The target was a bacterial cupin domain-containing protein, or possibly one domain of it: MKKAVIFLCLLAGTLAAQEARVTPLLSKDLPDLPGKEGRMIIVNYPPGGSTAVHRHNADVFVYVMEGSVVMQVKGGKQMTLTAGQSFYEAPGDIHLVSKNASTTAPAKFVVFFVTDKGAPISTPVK

The starting binder was a nanobody, numbered sequentially rather than by an antibody scheme: EVQLVESGGGLVQPGGSLRLSCAASGSISGIRFMAWYRQAPGKGRELVAGIWSDGGTDYADSVKGRFTISRDNAKNTLYLQMNSLRPEDTAVYYCAFTKSRWGGWFGLLYWGQGTLVTVSS

Here is the predicted structure of the unmutated complex.
Amino acid sequence: MKKAVIFLCLLAGTLAAQEARVTPLLSKDLPDLPGKEGRMIIVNYPPGGSTAVHRHNADVFVYVMEGSVVMQVKGGKQMTLTAGQSFYEAPGDIHLVSKNASTTAPAKFVVFFVTDKGAPISTPVK
Amino acid sequence: EVQLVESGGGLVQPGGSLRLSCAASGSISGIRFMAWYRQAPGKGRELVAGIWSDGGTDYADSVKGRFTISRDNAKNTLYLQMNSLRPEDTAVYYCAFTKSRWGGWFGLLYWGQGTLVTVSS
């Protein structure tokens, strides 16, 4: 009985390391900026979740909806953002750190991109 | 290469129901995220409902409680059950998926050709 409870706690801990969910919400060709599109996504980090080092060929605007996230572009200050706070990435910036600041609570943020029509949202680095 | 074909659109009165189907030409069991989007004239393509391979779902607030997304990996088909339809649900509905393991992070959404839903009295 007591040993089985300890085993279940270990299984719950492994579930906290699941991958991020990135949900595309909206895309629109921008009439005033020919050849450009706007895109919005929601990112859900489970506890302890993160994404790999990546680059956006876009202007990127982040707004934290729930929880806390750690964000850093290469050459910039590492920041912890909570709900209501925002973050910007310029075209070509390398996003070194993007992770949930918590190992116990989820985090959720919305991202708006201005990018070339048809471009991928991000590309991996290395 | 997976191709998507939507069906089930049509003309329906307010309060009515429709069931949209999206048949994939190949296996969807390795596809982590599939979704229905819609586009009304002058609007962008917006998420209606999404489903993850582990069964998790996302719904636009405007359709919560009225629409249900499901996927059948054995039949390689994505469904959208639409109940209590309203005139503002009028749009072309698109089935979509991403090859990216991160949802949309490293790839593009791949689209069907769309099916028209018209809700009018």

The site centred on target strand A20–K28 and the strands and loops beside it. Binder framework residues Y37, R45 and L47 hydrogen-bonded to that strand's backbone, CDR1 and CDR2 covered target A20–P24, and CDR3 reached target T51 and I121–T123. Every structure described here, and every gain, loss or lack of change, was estimated by computation rather than measured.

## Variant 1: L109E

L109E replaced a CDR3 leucine that rested against target P24. According to the prediction, it made the binder better at holding the target, and it entered the baseline, the best design so far. E109 found no lasting partner, while binder L108 took over at P24 and binder F106 left target H54. These contacts did not clearly explain the gain.

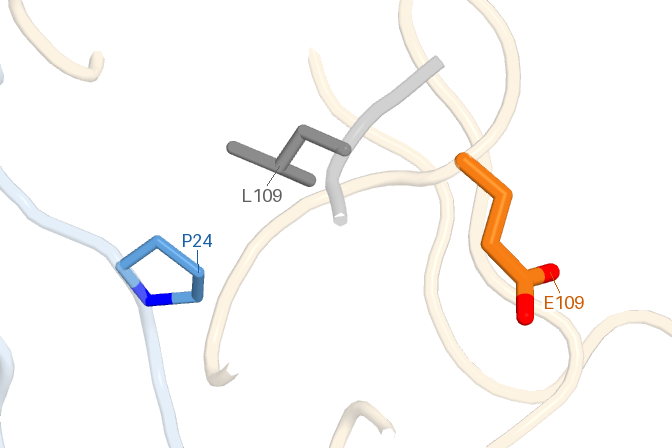
L109E beside target P24, with the old side chain gray, the new one orange and target residues blue. Throughout, dashed lines are the polar contacts of just the one model drawn; the text follows the consensus of the predictions, so the two can differ.

## Variant 2: D54S

D54S removed a CDR2 carboxylate that formed a salt bridge with target R21. The variant behaved in the model as a compromised binder and was dropped. Serine still hydrogen-bonded to R21, suggesting that a neutral partner could not substitute for an opposite charge.

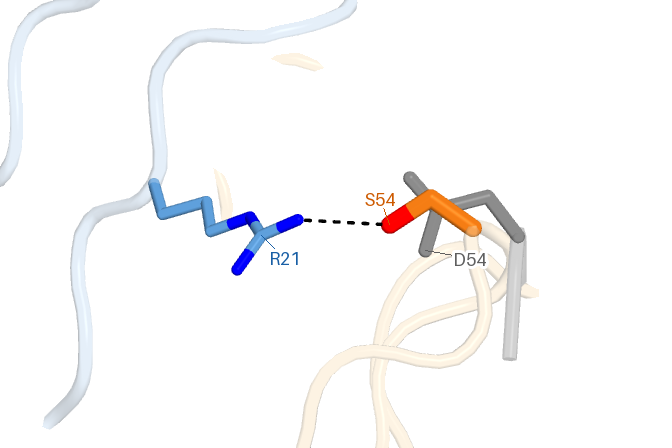
D54S beside target R21.

## Variant 3: W52I+R101W+W105L

In CDR2, W52 lay against target R21 and V22. In CDR3, R101 formed a salt bridge with target E19, and W105 grazed target R39 and I121. With W52I+R101W+W105L, predicted affinity decreased sharply, and the baseline stood. The binder could not be placed reliably. Losing aromatic surface at 52 or 105 may have contributed, but no edit was isolated.

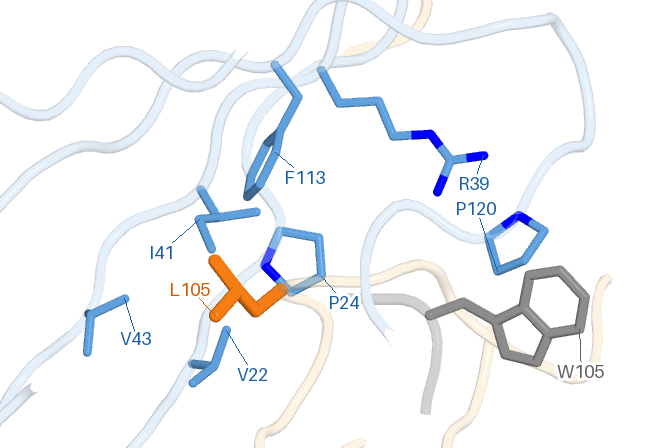
W105L, laid onto the earlier pose, with target V22, R39, I41 and F113.

## Variant 4: W52H

W52H put a smaller, more polar ring where CDR2 met target R21 and V22. The modelled interaction was essentially unaffected, and tryptophan stayed. Histidine still leaned on R21 and hydrogen-bonded to target T23, which binder D58 now also engaged. These polar contacts perhaps offset the lost packing on V22.

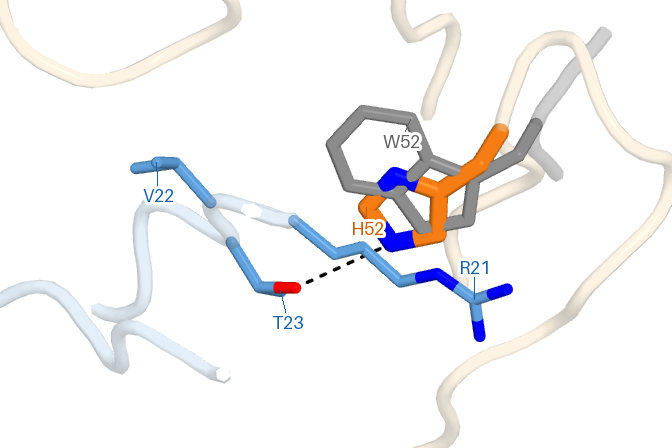
W52H with target R21, V22 and T23.

## Variant 5: G56D+D58V+R101G

CDR2 residues G56 and D58 only brushed target R21 and T23, respectively, while binder R101 paired with target E19. With G56D+D58V+R101G, predicted binding improved, and all three edits joined the baseline. D56 formed a salt bridge with R21, V58 remained marginal, and G101 gave up the bridge to E19. Extra negative charge beside R21 was a plausible cause, although the edits were not tested separately.

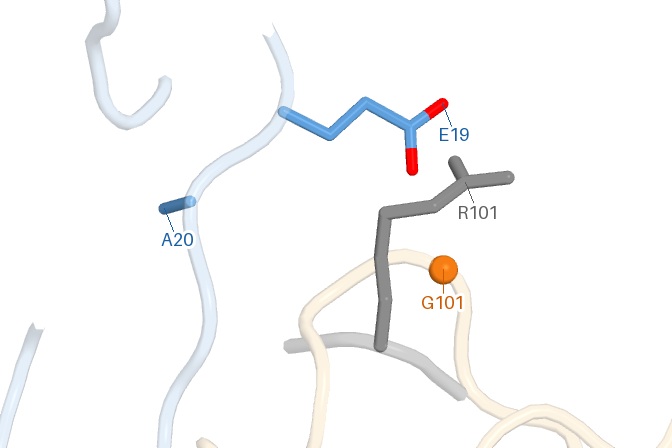
R101G with target E19 and A20.

## Variant 6: W52F

W52F exchanged the indole lying on target R21 and V22 for a phenyl ring. It was predicted to leave the binder about as potent as the baseline, and was not kept. Phenylalanine preserved both contacts and added target T23, while CDR3 contacts shifted. A single aromatic ring apparently sufficed here.

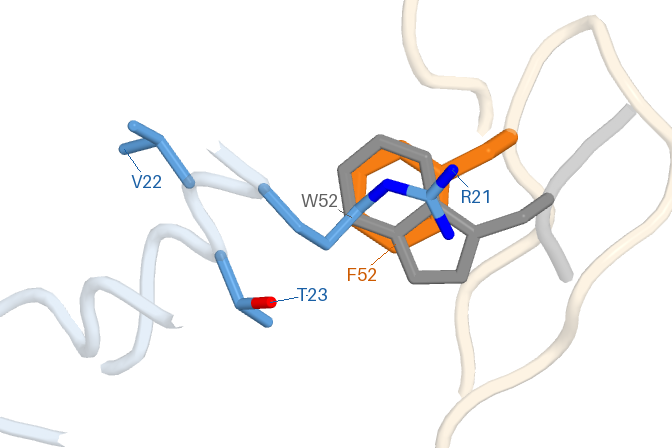
W52F with target R21, V22 and T23.

## Variant 7: W52F+W105Y+F106L

W52F returned alongside W105Y+F106L in CDR3, where W105 now nestled among target V22, I41, V43, T51 and H56, and F106 met target S122 and P124. According to the prediction, the binder held the target no better or worse, so the baseline remained. F52 kept R21, Y105 merely skimmed S122, and L106 had no stable contact. A new salt bridge from binder E109 to target R39 may have compensated for the lost packing.

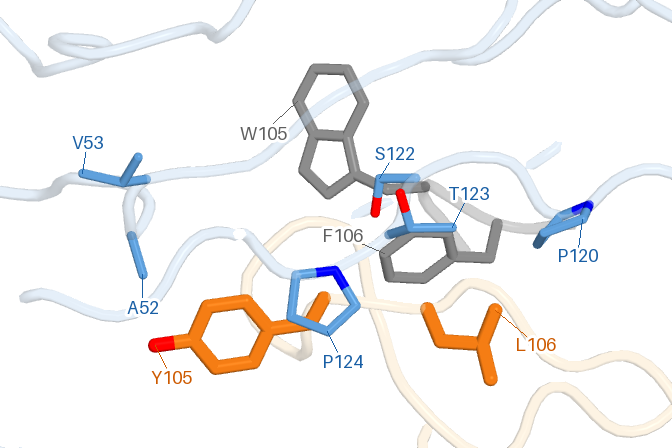
W105Y+F106L, with the old binder laid onto the new pose, near target A52, S122 and P124.

## Variant 8: R32Y+G107K

R32 in CDR1 paired with target E19 but sat near the like charge of target R21, while G107 in CDR3 had no regular partner. R32Y+G107K behaved computationally as a severely compromised binder and was discarded. Y32 only grazed target A20 and R21, and K107 brushed target R39 and G118. Replacing a flexible glycine with a cation near R39 may have been costly, though the tyrosine could also have been responsible.

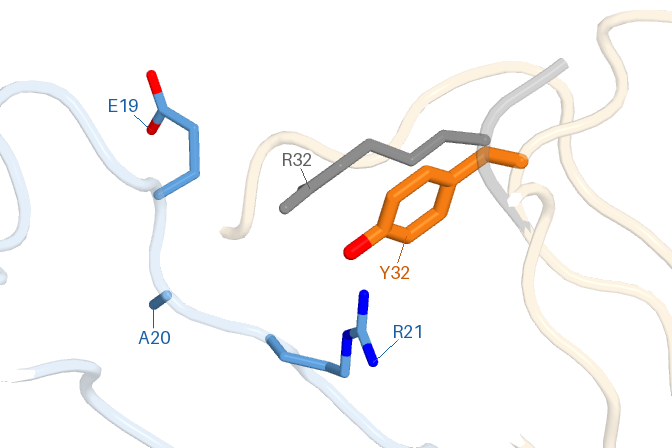
R32Y with target E19, A20 and R21.

## Variant 9: F106L

F106L alone removed the CDR3 ring that touched target S122 and P124. Expected affinity stayed roughly put, as did the baseline. Leucine retained P124 and binder W105 picked up S122, suggesting that position 106 did not need to be aromatic.

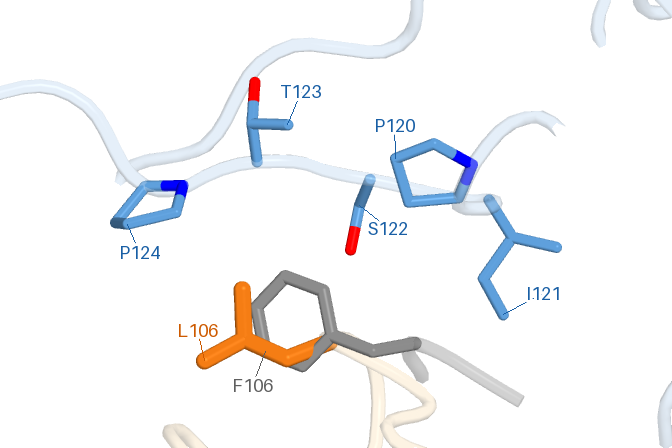
F106L beside target P120–P124.

## Variant 10: W52N

W52N substituted a small amide for the CDR2 ring covering target R21 and V22. The predicted interaction suffered greatly, and the edit was rejected. No dependable binding geometry emerged. Since histidine and phenylalanine had been tolerated, the position probably needed a flat ring against the strand.

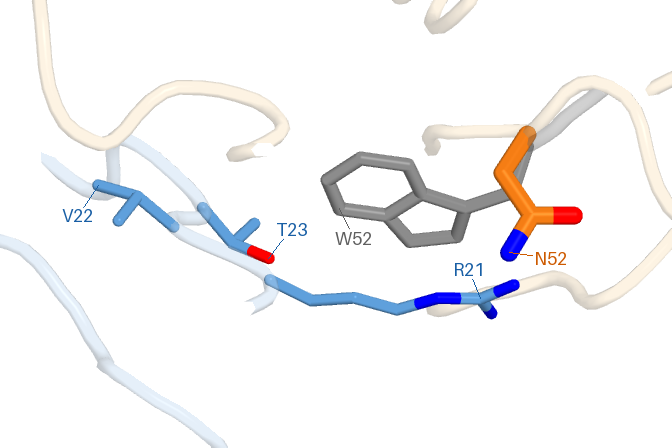
W52N, laid onto the earlier pose, with target R21, V22 and T23.

## Variant 11: F106R

F106R introduced a charge where the binder's phenylalanine met target S122 and P124. Computed binding was largely unaffected, and phenylalanine was retained. Arginine made only glancing contact with target R39, I121 and S122, implying that the original packing contributed little.

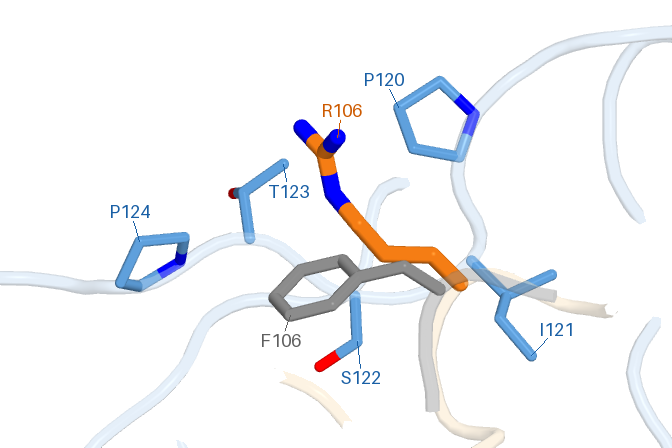
F106R beside target P120–P124.

## Variant 12: F33Q+G103W+F106V

F33 in CDR1 lightly touched target T23 and P24. In CDR3, G103 skimmed target V22, and F106 lay on target S122 and P124. F33Q+G103W+F106V was predicted to render the binder far less potent and was set aside. Yet Q33 hydrogen-bonded to the V22 backbone, W103 met S122, and V106 packed against target I41, F113 and I121. These contacts did not explain the loss, though tryptophan in place of glycine may have strained the loop.

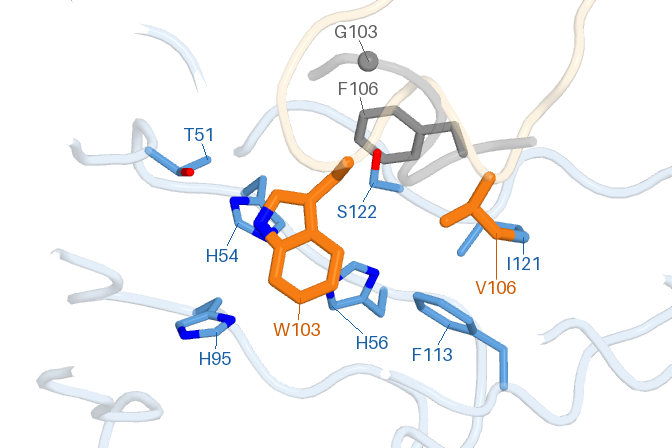
G103W+F106V, with the old binder laid onto the new pose, near target F113, I121 and S122.

## Variant 13: T98F+G103S

T98F+G103S changed two CDR3 residues, a threonine without a consistent target contact and a glycine that just reached target V22. According to the prediction, the pair made the binder better at holding the target, and it was carried forward. F98 settled on target P24. S103 touched target T51, hydrogen-bonded to the backbone of target A52, and formed a main-chain hydrogen bond with target A20. The gain could have come from ring-on-proline packing, polar anchoring of the loop, or both.

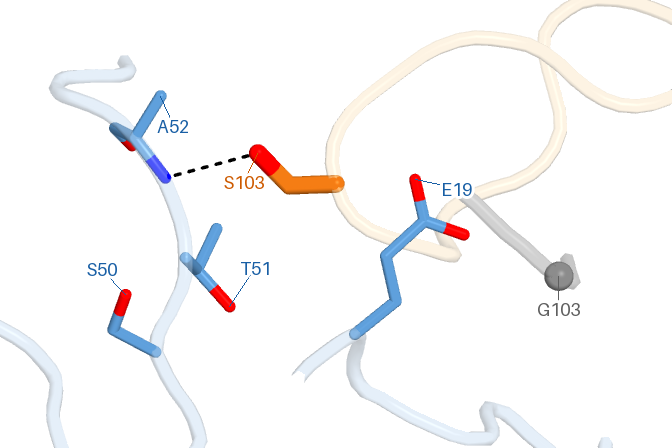
G103S, with the old binder laid onto the new pose, near target E19, S50, T51 and A52.

## Variant 14: R32D

R32D reversed the charge of the CDR1 residue that bridged to target E19 near target R21. The variant behaved in the model as a binder equivalent to the baseline and was not adopted. Aspartate made no persistent contact, so the lost attraction and the relieved repulsion may have cancelled.

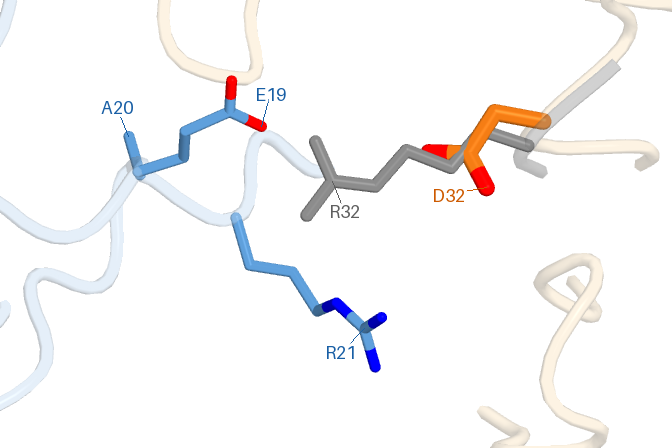
R32D with target E19, A20 and R21.

## Variant 15: R32G

R32G removed the same binder side chain from beside target E19 and R21. Predicted affinity stayed about level, and arginine remained. Glycine had no steady partner either, suggesting that this salt bridge brought little net benefit.

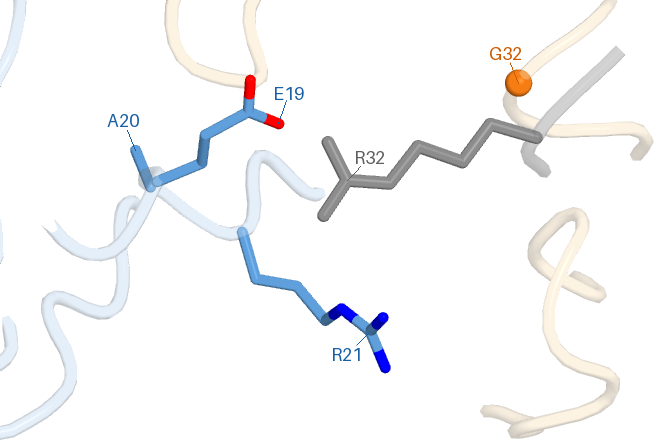
R32G with target E19, A20 and R21.

## The final design and the target's preferences

The best design was variant 13, carrying G56D+D58V+T98F+R101G+G103S+L109E: EVQLVESGGGLVQPGGSLRLSCAASGSISGIRFMAWYRQAPGKGRELVAGIWSDGDTVYADSVKGRFTISRDNAKNTLYLQMNSLRPEDTAVYYCAFFKSGWSGWFGLEYWGQGTLVTVSS

It was predicted to bind far better than the starting nanobody, with a confidently modelled interface.

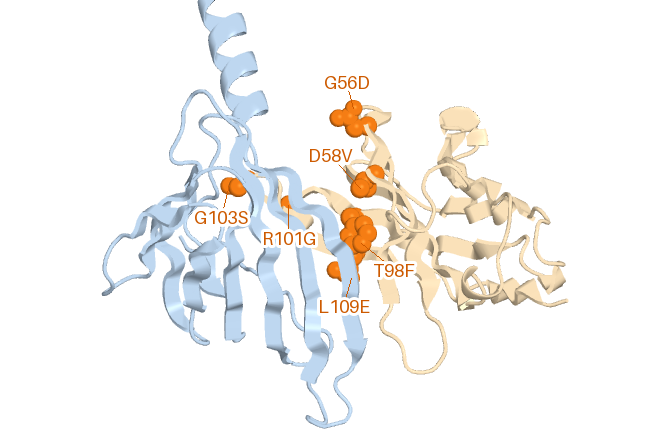
The final complex, with the target pale blue, the binder pale orange and side chains that differ from the start as orange spheres.

The predictions favored a binder that followed the target strand, with Y37, R45 and L47 bonding to its backbone, although these positions were never varied. Around target R21, they favored an aromatic ring at binder position 52, an acid at 54 and probably another at 56. Phenylalanine at 98, over target P24, and a small hydrogen-bonding serine at 103 were favored as a pair. At 109, glutamate was preferred to leucine and ultimately paired with target R39.

Binder W105 filled the patch around target V22, I41, V43 and F113, though tyrosine was tolerated in one combination. Binder position 32 accepted aspartate or glycine, and 106 accepted leucine or arginine. The predictions disfavored losing the ring at 52 or the charge at 54. Less certainly, since these edits came only in combinations, they also argued against bulk at 103 and lysine at 107.